# Fitting an antibody Fv to the active-site face of thioredoxin

A tryptophan just ahead of the two active-site cysteines is the landmark of this site on thioredoxin from Cystobacterineae. The binding described here was predicted by computation, as were the structures, and nothing was assayed.

Target: MAGDVIELGDAEFQREVLESNEPVLVDFTATWCPPCRVLAPVIDSLAAEYKGRMKMAKLNVDDHPRTPEQYGIRAMPTLLFFKGGKVVKQVVGAVPRAKLEEAVRQVL

Starting Fv: VH: QVQLVESGGGVVQPGRSLRLSCAASGFSISDGSMHWVRQAPGKGLEWVAVMWGSRGRTDYVDSVKGRFTISRDNSKNTLYLQMNRLRAEDTAVYYCARIPRYYYIFPGGGPGAPMAVWGQGTTVTVSS VL: DIQMTQSPSSLSASVGDRVTITCRASQGIRDRLGWYQQKPGKAPKRLIYAASFLESGVPSRFSGSGSGTEFTLTISSVQPEDFVTYYCLQYYSSRVTFGGGTKVEIK

Computed backbone of the complex, before any changes:
């Protein structure tokens, strides 16, 4: 189970991401998205490892279309890193764990 | 094999109803957005309706609102268009289409197009 | 609704000519524009997605460019099979809209 990854909708985004006291990684994803399935276990693992240092969340772009439009999401998966309510880093595509963890460390 | 197959077209009198079906194979119709698009004889393409998302959200072109209803049966992997109070201007070939809003980025960094699929169309003729 | 103004509505070309078709959106649509080809009696076939990405199996003579409100489909050297109709489609909105089409005719 992906118990450490928070499921977000458009309604929760302000509170859970923009007003968060810790950095937030948001995984913009969809149910039918083969590269998203490749990335999901990597995100699950990182969420457990970085608990308390970075909040990790996912948002389904089909069910919650307003936030993806606001942030110009056009490809999946797209990962946005938020710090202090601002986007500070973007990773596009199902990158290897090492690349994603490097991005995590750069944001911390 | 990925395909969409429309059926249910025919010749009907104004004011009557038809139900179009669109059977999908090779993917789930609940994935992404499913559309009806029509093309009147000698004319361009006109979007008619969409259904998307896990909750089955819908929208319609203004000229068919209140008369047409898009629906789906996930167990049969089939999309429907119920067309009531048909008019002569509804005469067209009706296509079922998957029109994806996003593309994918696979491991290795290359873009991959998500599948765009159109059926062969089914013809609806509304005449006296 | 987002209106798509496609021009020209028709054009004549000889085999080997460079052909340019344009679409203008009534509001910004970022790169969410597709180009479709339709042969008589057939369903539309996607050539280009995200304004500029070529669909797998589509010849490299087809290219797309643009973002925001202005978009262009270019055929660098028209071949006999290219004398058909082309449509742009915006999918920025769930209420998808098409350009009026461009019929490419042999001169």
């Amino acid at each position: 189970m992906a118990g450490d990854v928070i499921e977000l909708g458009d309604a929760e985004f302000q509170r859970e991401v923009l007003e968060s006291n810790e950095p937030v990684l948001v995984d913009f994803t969809a149910t039918w998205c083969p590269p998203c399935r490749v990335l999901a276990p990597v995100i699950d693992s990182l969420a457990a490892e970085y608990k308390g240092r970075m909040k990790m969340a996912k948002l389904n772009v089909d069910d919650h279309p307003r936030t993806p439009e606001q942030y110009g999401i056009r490809a999946m998966p797209t990962l946005l890193f938020f710090k202090g309510g601002k986007v500070v880093k973007q990773v596009v595509g199902a990158v290897p764990r090492a690349k994603l963890e490097e991005a995590v460390r750069q944001v911390l | 094999q990925v395909q969409l197959v429309e059926s249910g077209g025919g010749v009907v009198q104004p004011g009557r109803s038809l139900r179009l079906s669109c059977a999908a194979s090779g993917f789930s119709i609940s994935d992404g957005s499913m559309h009806w698009v029509r093309q009147a004889p000698g004319k361009g393409l006109e979007w008619v309706a969409v259904m998307w998302g896990s909750r089955g959200r819908t929208d319609y072109v203004d000229s068919v609102k209140g008369r047409f209803t898009i629906s789906r049966d996930n167990s049969k992997n089939t999309l429907y268009l119920q067309m009531n109070r048909l008019r002569a201007e509804d005469t067209a070939v009706y296509y079922c289409a998957r029109i994806p809003r996003y593309y994918y980025i696979f491991p290795g960094g290359g873009p991959g197009a998500p599948m765009a699929v159109w059926g062969q169309g089914t013809t609806v003729t509304v005449s006296s | 609704d987002i209106q798509m103004t496609q021009s020209p509505s028709s054009l004549s070309a000889s085999v080997g000519d460079r052909v340019t078709i344009t679409c203008r959106a009534s509001q910004g649509i970022r790169d969410r524009l597709g180009w479709y080809q339709q042969k008589p009696g057939k369903a539309p076939k996607r050539l280009i997605y995200a304004a500029s990405f070529l669909e797998s199996g589509v010849p490299s003579r087809f290219s797309g460019s643009g973002s925001g409100t202005e978009f262009t489909l270019t055929i660098s050297s028209v071949q006999p099979e290219d004398f058909v109709t082309y449509y742009c489609l915006q999918y920025y909105s769930s209420r998808v809209t098409f350009g009026g089409g461009t019929k490419v005719e042999i001169k």

Numbering runs sequentially along each chain. Binder residues are marked VH or VL, and unmarked residues belong to the target.

Initially, CDR-H3 lay across W32, P35 and the R74–M76 loop and reached V92–A94. CDR-H2 met D62 and D63, while VL met E69, I73 and R74. Each mutant was built on, and compared with, the best design so far, called the incumbent.

## VL R30Y/R32S

Given VL R30Y/R32S, the mutant was expected to surpass the starting Fv in binding. In CDR-L1, VL R30 had hydrogen-bonded to the E69 backbone, and VL R32 had paired with E69 and bonded to the I73 backbone. Now VL Y30 lay against G72 and R74, which VL S32 only grazed. Aromatic packing and less positive charge near R74 may have outweighed the lost bonds. Both substitutions were kept.

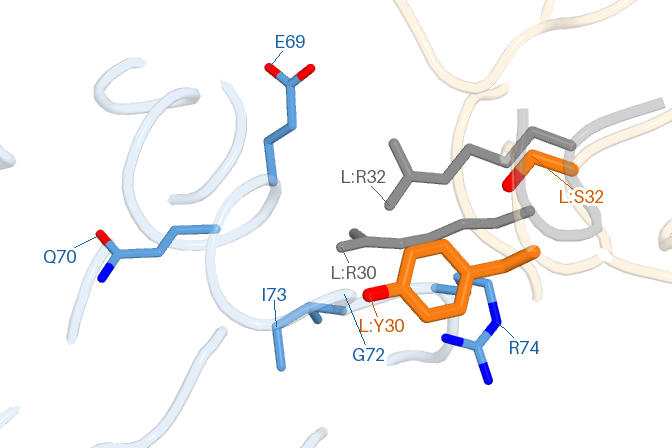
VL R30Y/R32S near target E69 and G72–R74, with old side chains gray, new ones orange and target residues blue. Dashes in these pictures mark polar contacts in a single prediction; the text goes by what most predictions agree on, which may be fewer bonds.

## VL D31Y/S32K

Following VL D31Y/S32K, predicted binding was far weaker. VL D31 had formed a salt bridge with R74, whereas the tyrosine leaned on R74 and bonded to its backbone. VL K32 also touched R74, and VH Y103 lost its backbone bond there. Swapping a countercharge for a nearby like charge probably hurt.

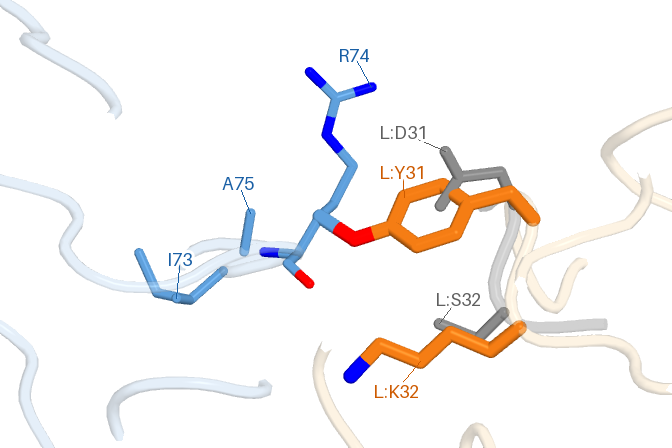
VL D31Y/S32K beside target I73, R74 and A75.

## VH P107L/VL D31V

The VH P107L/VL D31V mutant was predicted to engage the target less strongly than the incumbent. In CDR-H3, leucine reached V95 and P96 instead of the proline's partner, A94. Valine gave up the R74 salt bridge and found no lasting contact, although VL Y92 now met R74. Either the missing charge or a less rigid loop could account for this.

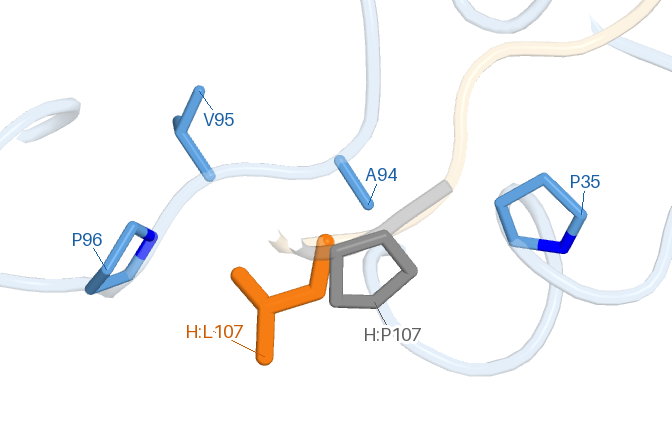
VH P107L with target P35 and A94–P96.

## VH R98Y/Y102K

With VH R98Y/Y102K, binding was expected to fall short of the incumbent's. VH position 98 lost only a glancing touch on W32. The ring of VH Y102, however, had nestled among V61, I73, R74 and M76, and lysine paired with E69 instead. The pose moved, and VH Y103 lost its backbone bonds to R74 and M76. A new salt bridge apparently could not replace that packing.

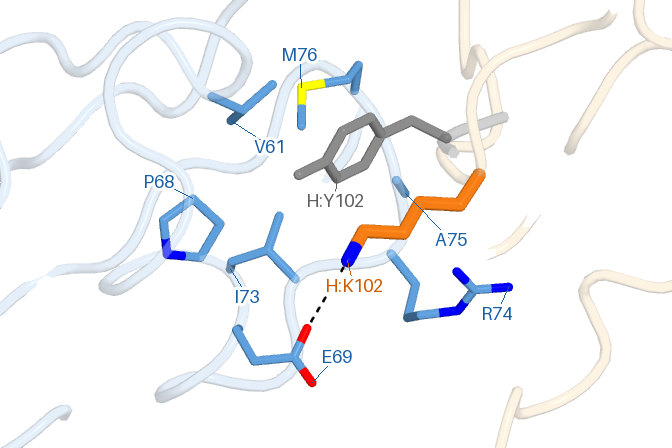
VH Y102K amid target V61, E69 and I73–M76.

## VH Y102R/VL S32K

After VH Y102R/VL S32K, the Fv bound far more weakly in the prediction. Arginine merely brushed P65, E69 and R74, and the lysine held no stable contact. Again the Fv shifted and VH Y103 lost both backbone bonds, suggesting that the ring at VH 102 helped hold its neighbor in register.

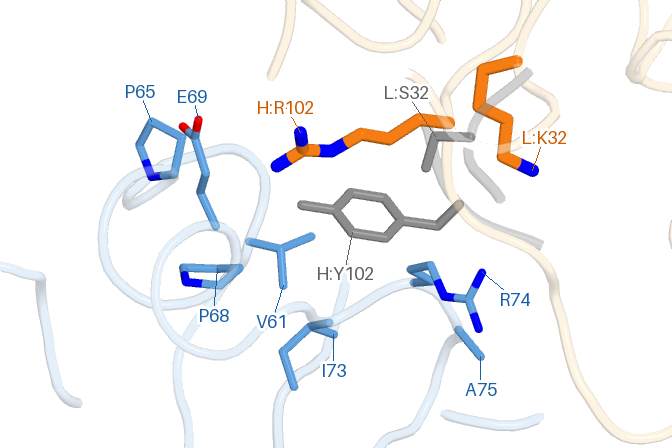
VH Y102R/VL S32K near target V61, P65, E69 and R74.

## VH S33Y/Y104L

The VH S33Y/Y104L mutant was modelled as engaging the target more strongly than the incumbent. In CDR-H1, tyrosine just reached V61 and D62, where serine had made no lasting contact. Leucine retained the old ring's packing on W32, P35 and M76 but not C33, and VH S54 lost a backbone bond to D63. A compact hydrophobe may suit this nonpolar patch, though the contacts showed no obvious gain. Both substitutions were carried forward.

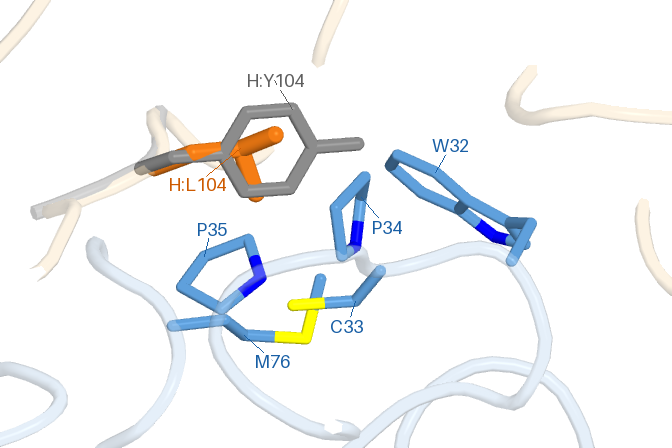
VH Y104L against target W32–P35 and M76.

## VH G53N/VL Y30K

Given VH G53N/VL Y30K, the mutant was expected to bind less well than the incumbent. In CDR-H2, asparagine added contacts with D62 and D63, including a hydrogen bond to the D62 backbone. Lysine still lay along G72 and R74 but brought positive charge close to that arginine, and VL Y92 lost a bond to the E69 backbone. Repulsion is a plausible cause.

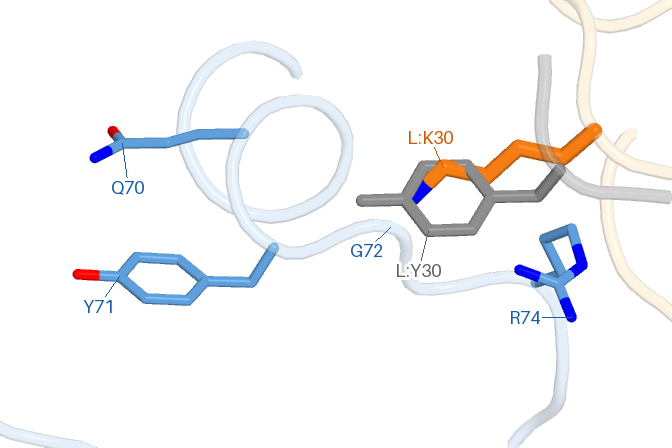
VL Y30K beside target G72 and R74.

## VH Y102I/VL Y92D

Following VH Y102I/VL Y92D, computed binding dropped sharply. Isoleucine touched R74, A75 and M76 but missed V61 and I73. In CDR-L3, aspartate abandoned the tyrosine's E69 contacts and paired with R74, while VL D31 lost its own bridge. The salt bridge thus only changed hands, seemingly leaving nothing to offset the poorer packing.

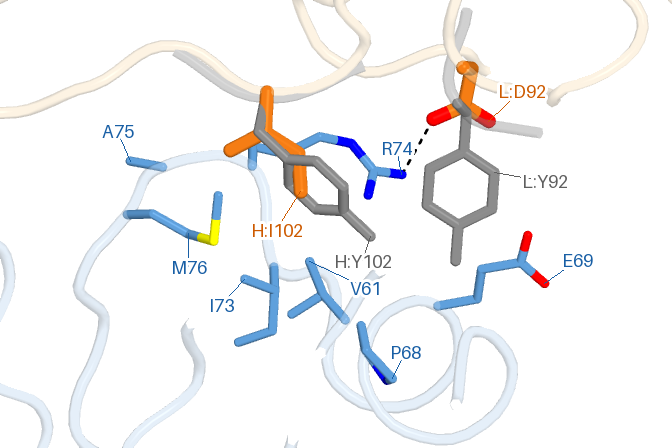
VH Y102I/VL Y92D around target V61, E69 and I73–M76.

## VH D31V/P107I

The VH D31V/P107I mutant was predicted to engage the target far less strongly. Valine in CDR-H1 kept the W32 contact and added T31, but isoleucine lost the proline's hold on V38 and A94. The pose changed, parting VH Y102 from I73 and R74, and VH R101 from E69. Proline may have been shaping CDR-H3, though it was never replaced alone.

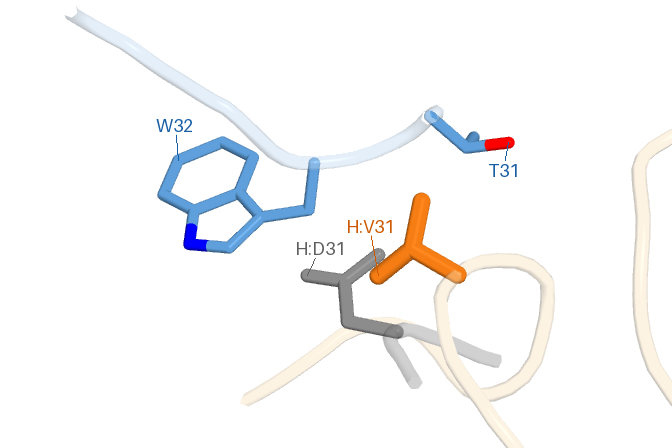
VH D31V next to target T31 and W32.

## VH Y102R/I105E

With VH Y102R/I105E, expected binding fell far below the incumbent's. No reliable pose emerged, so the new contacts are unknown. VH I105 had rested on A75, V92 and G93 and shared a backbone bond with M76. Putting charges into two largely nonpolar niches was probably too costly.

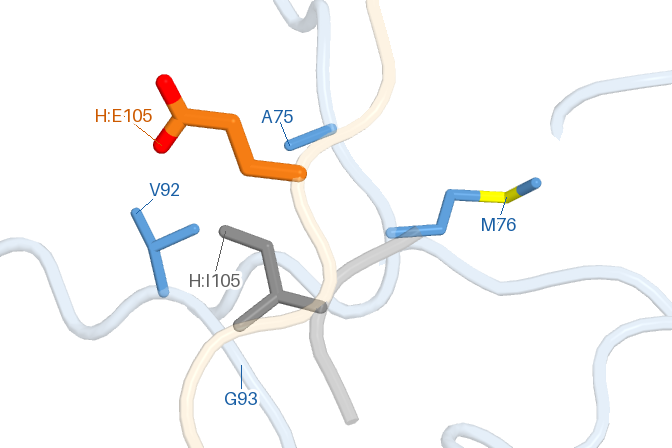
VH I105E laid onto the earlier design's pose, with target A75, M76, V92 and G93.

## VH G53F/Y102I

After VH G53F/Y102I, predicted binding was much weaker. Phenylalanine reached W32 and D62, but VH D31 and VH W52 lost their respective contacts with those residues, perhaps through crowding. Isoleucine again missed V61 and I73, suggesting that hydrophobicity without the tyrosine's reach was insufficient.

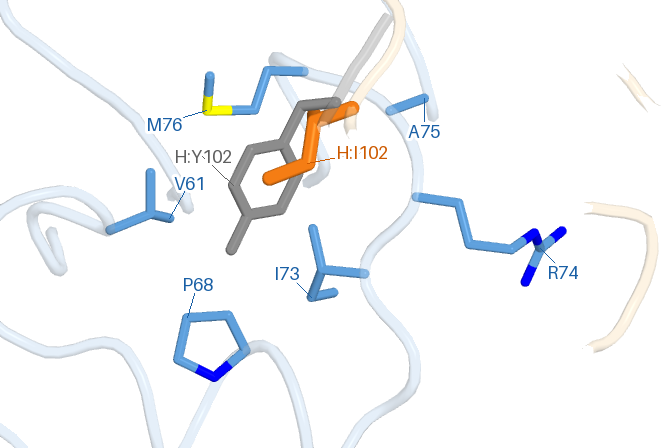
VH Y102I among target V61 and I73–M76.

## VH L104Y/VL Y30S

The VH L104Y/VL Y30S mutant engaged the target far less strongly in the model. The restored tyrosine gained C33 but lost W32. Serine kept R74 but not G72, and VL Y92 lost its bond to the E69 backbone. Each substitution removed a side chain from an earlier gain, and their costs could not be separated.

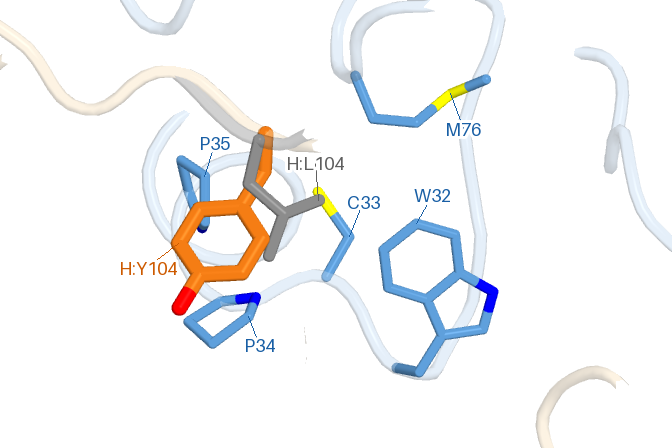
VH L104Y with target W32–P35 and M76.

## VH R57K/VL Y91T

Given VH R57K/VL Y91T, the mutant was expected to outdo the incumbent in binding. Lysine in CDR-H2 preserved the hydrogen bond to the D63 backbone with less packing. VH S54 regained its backbone bond to D63, while VH I105 lost A75. Neither residue at VL 91 made lasting target contact, and these small changes do not clearly explain the gain. Both substitutions were retained.

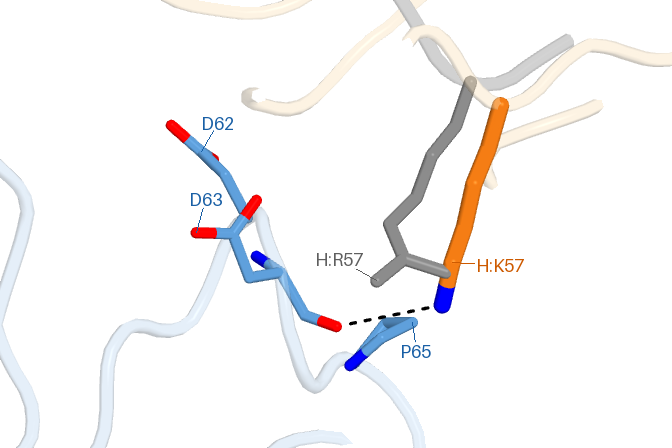
VH R57K near target D62, D63 and P65.

## VH R101L/L104Y

Following VH R101L/L104Y, the Fv was predicted to bind more weakly. Leucine forfeited the arginine's salt bridge with E69 and only skimmed R74. Tyrosine added C33 and P34 contacts. R74 gained hydrogen bonds but parted from VL Y30 and VL D31, so the loss of both salt bridges may have outweighed the extra packing.

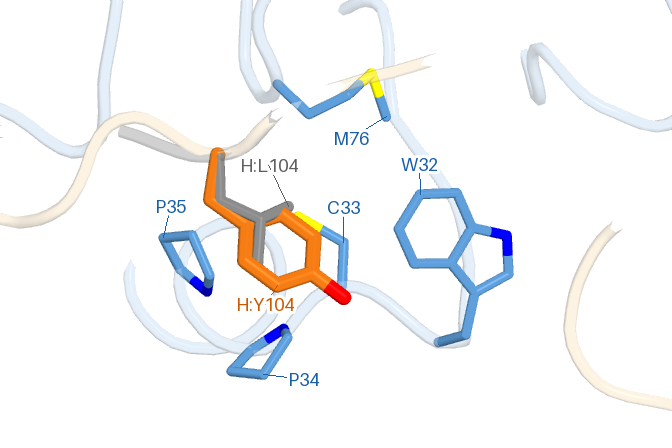
VH L104Y alongside target W32–P35 and M76.

## VH R55K/VL Y92K

The VH R55K/VL Y92K mutant was predicted to engage the target about as strongly as the incumbent, which stayed. VH 55 lost a marginal contact with D63, and VL 92 grazed E69 before and after. Both positions appeared peripheral in this design.

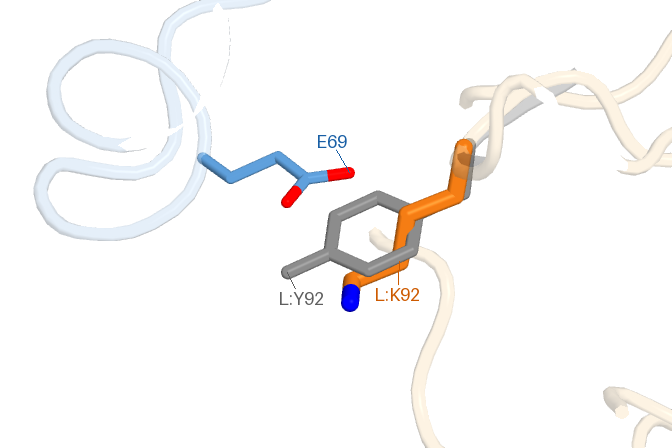
VL Y92K near target E69.

## What this thioredoxin wants from a binder

The best design combined VH S33Y/R57K/Y104L with VL R30Y/R32S/Y91T. It had a confidently modelled interface and was predicted to bind far better than the starting Fv.

Final Fv: VH: QVQLVESGGGVVQPGRSLRLSCAASGFSISDGYMHWVRQAPGKGLEWVAVMWGSRGKTDYVDSVKGRFTISRDNSKNTLYLQMNRLRAEDTAVYYCARIPRYYLIFPGGGPGAPMAVWGQGTTVTVSS VL: DIQMTQSPSSLSASVGDRVTITCRASQGIYDSLGWYQQKPGKAPKRLIYAASFLESGVPSRFSGSGSGTEFTLTISSVQPEDFVTYYCLQTYSSRVTFGGGTKVEIK

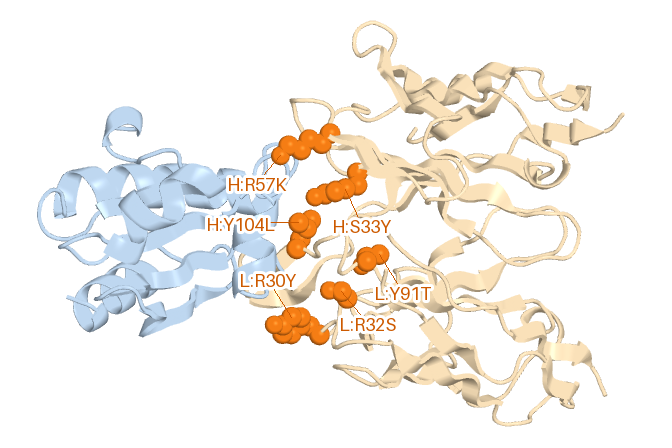
The final complex, with the target pale blue, the binder pale orange and side chains differing from the start as orange spheres.

Substitutions always came in pairs, so single-position preferences are inferences. The predictions favor a CDR-H3 core with tyrosine at VH 102 spanning V61, I73, R74 and M76, and the VH Y103 backbone bonded to R74 and M76. They also favor leucine at VH 104 against W32 and P35, isoleucine at VH 105 against V92 and G93, and proline at VH 107 by A94.

Around that core, R74 appears to want an aromatic ring at VL 30 and an acid at VL 31, and E69 a positive partner at VH 101. D62 and D63 take hydrogen bonds from VH W52, VH S54 and VH K57.

The predictions argue against charges at VH 102 or VH 105, lysine in CDR-L1 near R74, larger residues in place of VH G53, and new contacts that displace existing ones.